Side-chain substitutions in a minibinder against a DUF1330 protein

The target is a DUF1330 domain-containing protein from Methylobacteriaceae: MPNGYWIARIAVTDPERYGAYVRALPAVVERFGGRFLVFGGRQDAVEGDVKPRNVVVAFDDYETARACWQSQEYVEVAKLRAGAAEVDVVIVEGVGS

The starting design is a 77-residue minibinder: SEFEEVQKFVVENADEMEKKVKQQGDEGVRLLREFVAAVRRNGSVDTPESREAFRKLLDIFVELIYYYFYLWLKKNQ

Modelled complex:
């Protein structure tokens, strides 16, 4: 059964305020069984327009990834990054195993 | 404040944090050591010099630092 993923590209404009989001986010993600595969690690920008930072979260399936994003818990946490970062996020289905 | 708490976490765990930032090269180690030195010179994380040094470190490592802070808090509950 294919996993679901959050794939986020992020430009941080206020690291102190963004840190509050980063600190609060894992508890919500873990409540939905999510796992951080990429969380701001090194990037080599090899082609195209990119943002400096990347986050990838894996969930058991596509619907769980969507449910976490749409949850009240995440909506409240997302407010912490308002004005502190520009984000481009997709929720996608993986190939499966 | 949480900003001050995460600064204190980094100072108190500097050796472990240095190992983690070193994986990305020597610049992270330099920035971490500069932050720790600023805190020692000022006797506080809550001074203009200490905060500025920490912001430079966060420009590169905000996720790494805050994620390990989260894990540390979780382990100590």
């Amino acid at each position: 059964m294919p996993n679901g993923y959050w794939i986020a590209r992020i430009a941080v404009t206020d690291p102190e305020r963004y840190g509050a989001y980063v600190r609060a986010l894992p508890a919500v993600v873990e409540r939905f069984g999510g796992r951080f595969l990429v969380f701001g690690g090194r990037q080599d920008a090899v082609e195209g327009d990119v943002k400096p930072r990347n986050v990838v979260v894996a969930f058991d399936d596509y619907e769980t990834a969507r449910a976490c994003w749409q949850s009240q818990e995440y909506v409240e946490v997302a407010k912490l990054r308002a004005g502190a970062a520009e984000v481009d996020v997709v929720i996608v289905e993986g190939v499966g195993s | 404040s949480e900003f001050e708490e995460v600064q204190k976490f980094v100072v108190e765990n500097a050796d472990e944090m240095e190992k983690k930032v070193k994986q990305q090269g020597d610049e992270g180690v330099r920035l971490l050591r500069e932050f720790v030195a600023a805190v020692r010179r000022n006797g506080s994380v809550d001074t203009p010099e200490s905060r500025e040094a920490f912001r430079k470190l966060l420009d590169i490592f905000v996720e790494l630092i805050y994620y390990y802070f989260y894990l540390w808090l979780k382990k100590n509950q």

The site has a helical side, including the target's Glu16, Tyr18, Val22, Arg23, Pro26 and Glu30. Beside it lie the target's strand residues Phe39, Arg53 and Val55 and its loop from Gly40 to Arg42. The binder meets this surface mostly through helix 3, with further contacts from its N-terminal loop and helix 1. All structures and effects on binding here are a prediction model's presumably reasonable guesses, not measurements.

Trial 1. What happens when the starting design takes Gln24Phe in helix 1 and Glu63Tyr in helix 3?

Prediction: The pair is predicted to improve binding. Glu63 formed a salt bridge with the target's Arg53. Tyr63 gives this up but stays against target Val22, Phe39, Gly40 and Arg53, reaches Val55 and hydrogen-bonds to Tyr18. A ring with a polar tip plausibly suits this largely hydrophobic patch. Phe24 lies against target Arg42, as the glutamine did, and its share of the gain is unknown. Both substitutions carry forward into the running best.

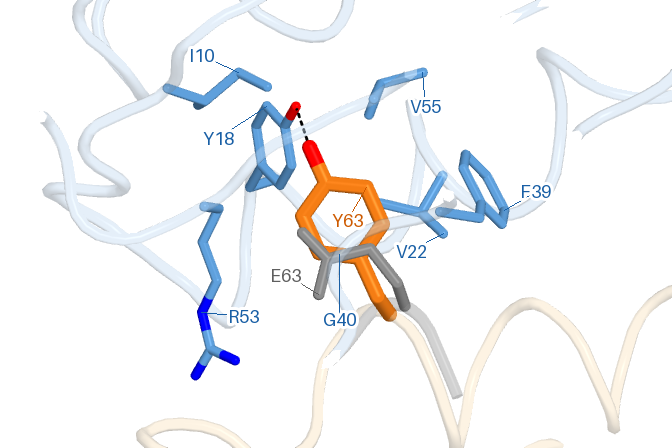
Glu63Tyr, with the old side chain gray and the new one orange, among target residues in blue, including Tyr18, Phe39 and Arg53. In every panel, a dashed line is a polar contact in that particular model; the text counts only contacts that most of the models share.

Trial 2. How does the running best respond to Gln23Glu in helix 1 with Tyr63Ile?

Prediction: It ranks worse, and neither substitution is kept. Ile63 retains most of the tyrosine's neighbours but loses target Val55 and the hydrogen bond to Tyr18. Those losses may outweigh the gains, which include a backbone hydrogen bond between binder Glu23 and target Arg42, although the two substitutions cannot be judged separately.

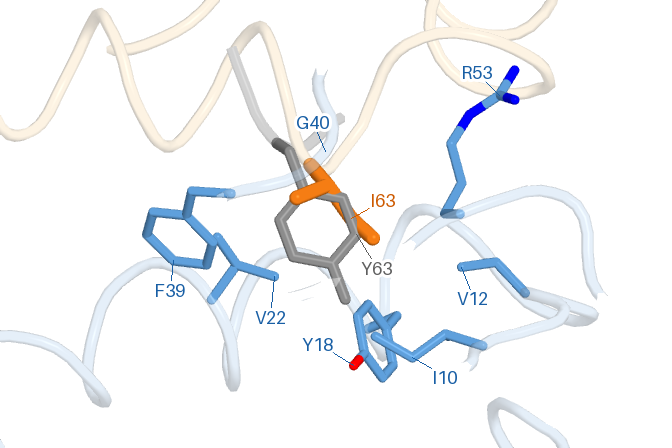
Tyr63Ile beside the target's Tyr18, Val22, Phe39 and Arg53.

Trial 3. What do Glu2Lys in the N-terminal loop and Asp59Ile and Val62Ile in helix 3 do together?

Prediction: Predicted binding is greatly reduced, so the set is dropped. Glu2 formed a salt bridge with target Arg23, which a lysine might repel. Asp59 and Val62 only grazed the target, around Pro15. The variant cannot be placed reliably, so charge reversal is just one possible cause.

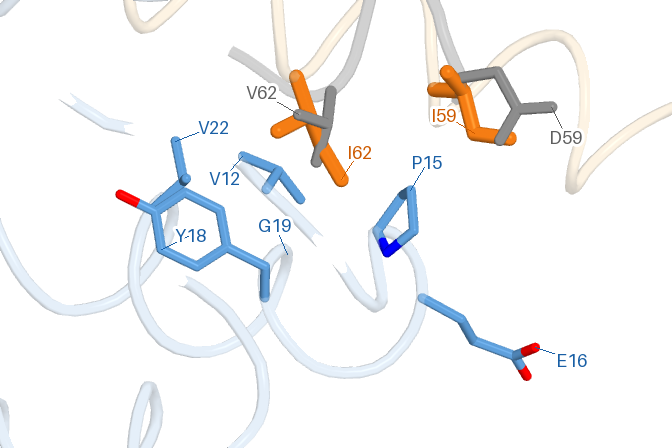
Val62Ile and Asp59Ile, laid onto the earlier design's pose, near the target's Pro15, Glu16 and Tyr18.

Trial 4. What is the effect of Lys74Asn, toward the end of helix 3?

Prediction: It is predicted to destabilize the complex severely, and Lys74 stays. The lysine paired with the target's Glu30, whereas the variant has no dependable binding position. Asparagine is shorter and neutral, which suggests that reach and positive charge matter here.

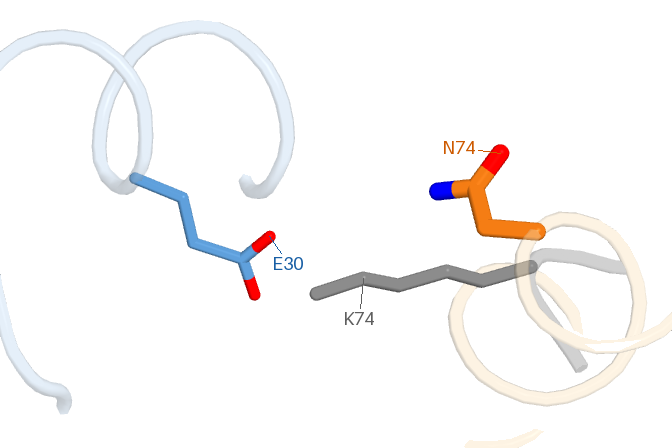
Lys74Asn with the target's Glu30.

Trial 5. How does the neighbouring substitution Leu73Phe fare?

Prediction: It ranks far worse and is discarded. Leu73 only brushed target Arg23. The phenylalanine finds no lasting partner, and binder Tyr67 loses its contact with target Pro26. The larger ring may disturb how the helix sits, but the contacts hardly explain so large a drop.

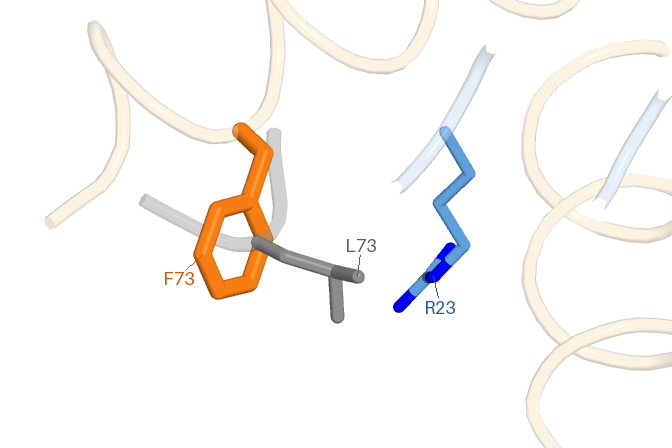
Leu73Phe with the target's Arg23.

Trial 6. What follows from combining Glu2Ala, Phe3His at the start of helix 1, and Lys74Arg?

Prediction: The variant is predicted to bind much more weakly and is not kept. Ala2 cannot form the salt bridge to target Arg23, although binder Glu5 now makes one. His3 still meets target Glu16, and Arg74 still pairs with target Glu30. With so much preserved or replaced, the contacts do not single out a cause.

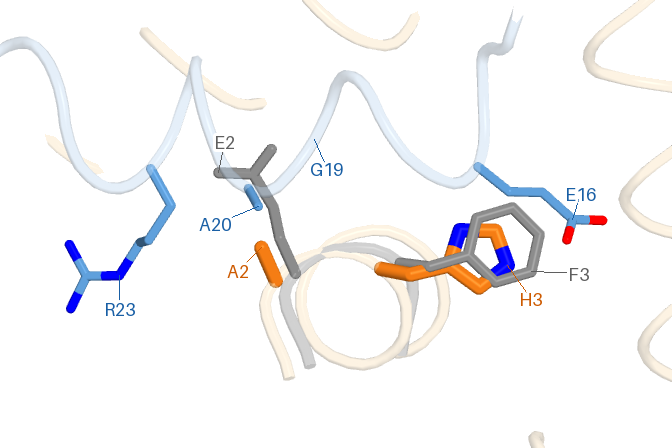
Glu2Ala and Phe3His near the target's Glu16 and Arg23, with the old binder laid onto the new pose.

Trial 7. How do Ser1Asp at the N-terminus and Asp59Glu and Tyr66Trp in helix 3 affect the complex?

Prediction: They are predicted to stabilize it, and all three join the running best. Trp66 covers target Gly19, Val22 and Arg23, as the tyrosine did, and its broader ring may better fill the space over the glycine. Asp1 has no consistent partner, and Glu59 contacts the target only lightly. Elsewhere, binder Arg55 and Leu58 settle against target Glu16, and binder Phe24 reaches target Gly41. No single substitution can take the credit.

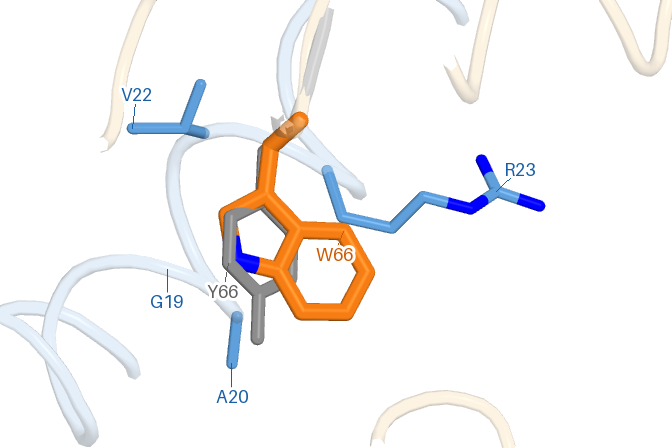
Tyr66Trp beside the target's Gly19, Ala20, Val22 and Arg23.

Trial 8. What happens with Tyr63Asp, Trp66Tyr and Lys75Arg, all in helix 3?

Prediction: The combination is predicted to impair binding greatly and is rejected. Asp63 forms a salt bridge with target Arg53 but loses Tyr18, Val22, Phe39 and Val55. Tyr66 lacks the tryptophan's contact with target Arg23, and position 75 has no regular partner before or after. Contacts around target Glu16 also rearrange. A charge pair seems a poor exchange for aromatic packing, though that exchange is not isolated here.

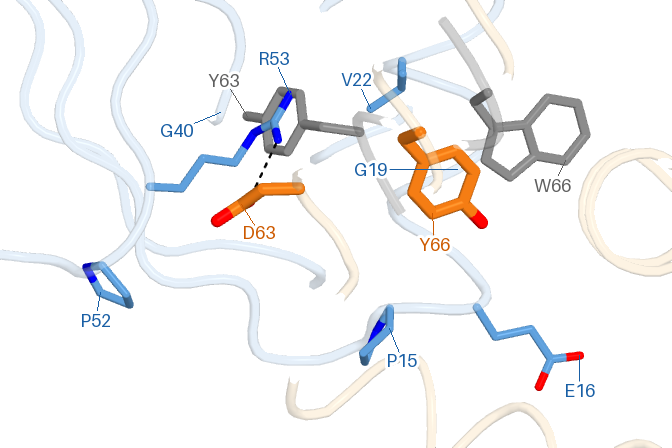
Tyr63Asp and Trp66Tyr with target residues including Gly19, Val22, Gly40 and Arg53.

Trial 9. Where does a design with Tyr63Val and Tyr70Ala in helix 3 rank?

Prediction: It ranks far worse, leaving the running best as it is. Tyr70 lay along target Pro26, Ala27 and Glu30 and hydrogen-bonded to that glutamate, much as Tyr63 did to target Tyr18. The variant's placement is uncertain, but these small side chains can make neither hydrogen bond and probably leave both surfaces poorly covered.

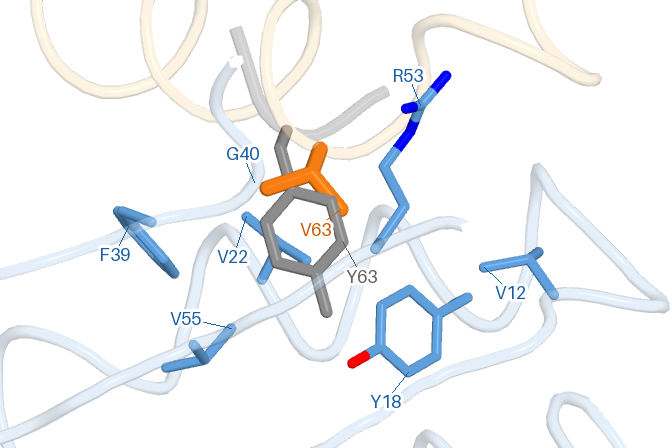
Tyr63Val among the target's Tyr18, Val22, Phe39, Arg53 and Val55.

Trial 10. What does Ile60Val in helix 3 do?

Prediction: Predicted binding is reduced, so Ile60 remains. Either residue makes a backbone hydrogen bond with target Arg53, so the contacts leave the result unexplained. Valine is one carbon smaller and may support the local packing less well.

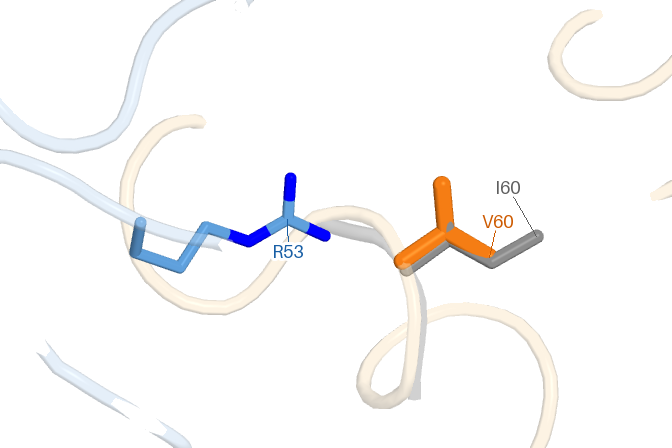
Ile60Val with the target's Arg53.

Trial 11. How does Phe24Ile in helix 1 compare with the running best?

Prediction: It is predicted to bind far more weakly and is set aside. Phe24 rested against the target's loop at Gly41 and Arg42, and no trustworthy arrangement emerges for the variant. A flat ring may lie along the arginine in a way that branched isoleucine cannot.

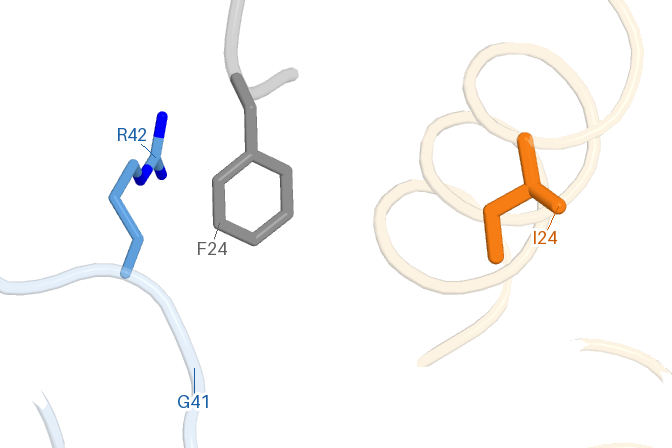
Phe24Ile, laid onto the earlier design's pose, with the target's Gly41 and Arg42.

Trial 12. How does Phe24Tyr compare?

Prediction: Predicted binding is essentially unchanged, and the running best keeps Phe24. Tyrosine holds the contact with target Arg42, though not with Gly41. Taken with the isoleucine result, this suggests that the ring is the useful feature and the hydroxyl adds little.

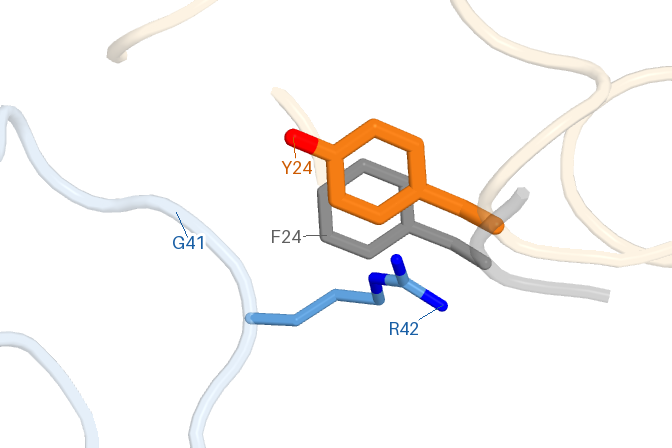
Phe24Tyr with the target's Gly41 and Arg42.

Trial 13. What comes of Glu59Asp together with Tyr70Leu?

Prediction: The pair is predicted to destabilize the complex greatly and is not carried forward. The variant has no reliable fit to inspect. Leucine is hydrophobic but lacks both the ring that lay over target Pro26 and Ala27 and the hydroxyl that bonded to Glu30. That loss is the likelier cause, since Asp59 was present in earlier running bests, but the trial does not separate the two.

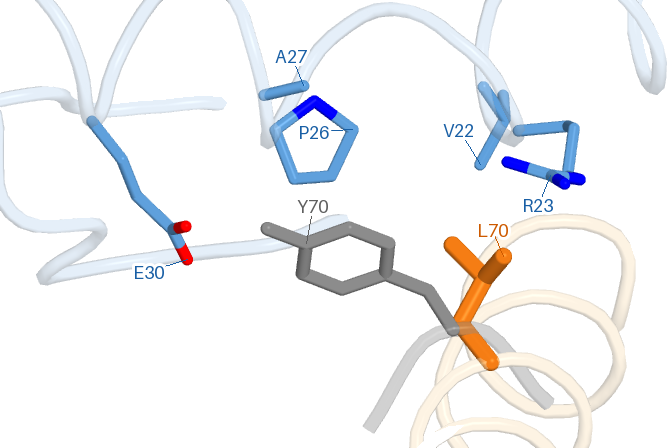
Tyr70Leu near target residues including Pro26, Ala27 and Glu30.

Trial 14. What is the effect of Tyr63Arg alone?

Prediction: It is predicted to impair binding severely, and Tyr63 is retained. The variant's position on the target is unresolved. Arginine would bring a charge into the patch formed by target Tyr18, Val22, Phe39 and Val55, close to the like-charged Arg53, which probably makes it a poor replacement for the ring.

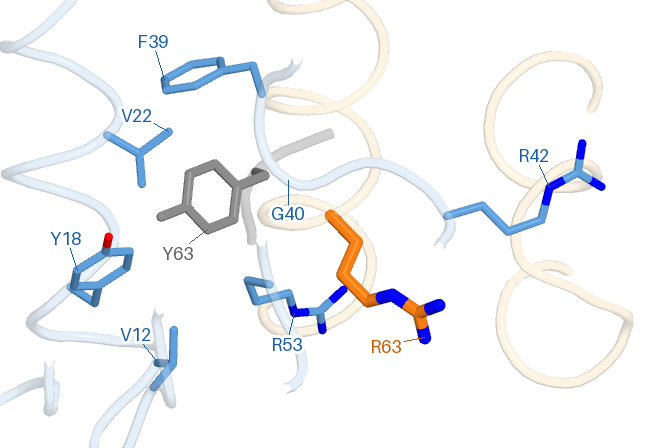
Tyr63Arg, laid onto the earlier design's pose, among the target's Tyr18, Phe39, Arg42 and Arg53.

Trial 15. What does Tyr68Gln in helix 3 do?

Prediction: The design ranks better and becomes the running best. Neither residue makes lasting contact with the target, and binder Phe24 even loses its contact with target Gly41, so the interface does not explain the gain. Glutamine may suit the binder's own helix or surface better.

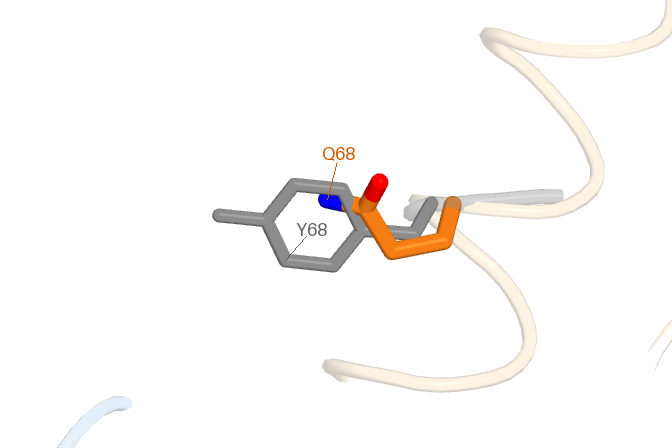
Tyr68Gln, with no target residue close enough to be drawn.

Trial 16. What happens with Phe3Tyr in helix 1 plus Arg55Val and Leu58Ile in helix 3?

Prediction: Predicted binding is sharply reduced, and none is kept. All three original residues leaned against target Glu16, and the variant cannot be positioned with confidence. Valine and isoleucine branch near the backbone and may weaken the helix or its fit, but the cause cannot be pinned on one substitution.

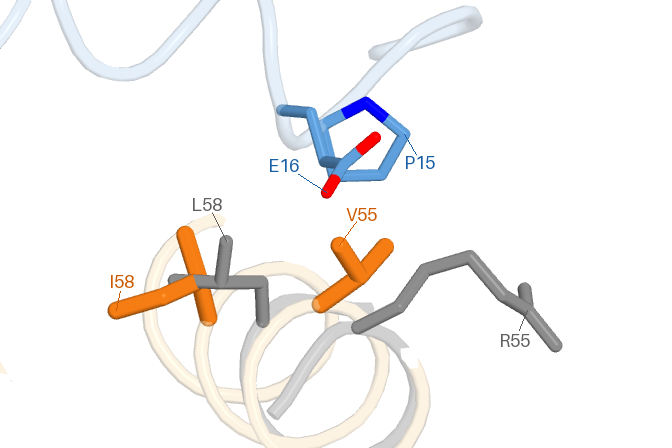
Leu58Ile and Arg55Val, laid onto the earlier design's pose, with the target's Pro15 and Glu16.

The best design overall comes from trial 15 and carries Ser1Asp, Gln24Phe, Asp59Glu, Glu63Tyr, Tyr66Trp and Tyr68Gln. It ranks far better than the starting design, and its interface is predicted with confidence.

Its sequence is: DEFEEVQKFVVENADEMEKKVKQFGDEGVRLLREFVAAVRRNGSVDTPESREAFRKLLEIFVYLIWYQFYLWLKKNQ

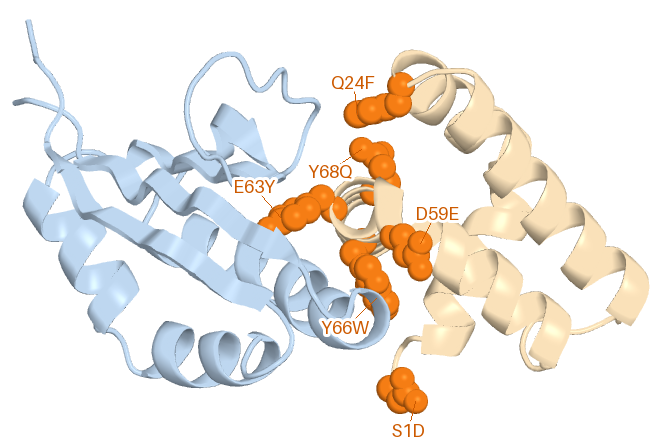
The whole final complex, with the target pale blue, the binder pale orange and the side chains that differ from the start as orange spheres.

Against this target, the predictions favor a helix with an aromatic face and complementary charges at the edges of the interface. Binder position 63 does best with tyrosine, which covers the patch around target Val22, Phe39 and Val55 and hydrogen-bonds to Tyr18. The binder's Trp66, Tyr67, Phe69 and Tyr70 extend that face along the target from Gly19 to Glu30, although none is tested alone. At the edges, binder Lys74 pairs with target Glu30 and binder Glu2 with target Arg23, while binder Phe3, Arg55 and Leu58 gather around target Glu16. Binder position 24 favors phenylalanine or tyrosine against target Arg42, and position 60 favors isoleucine over valine.

The predictions argue against small or charged side chains at binder position 63, isoleucine at 24, asparagine at 74, phenylalanine at 73 and, probably, removing the tyrosine at 70. They also favor glutamine over tyrosine at 68, so positions outside the contact surface deserve attention too.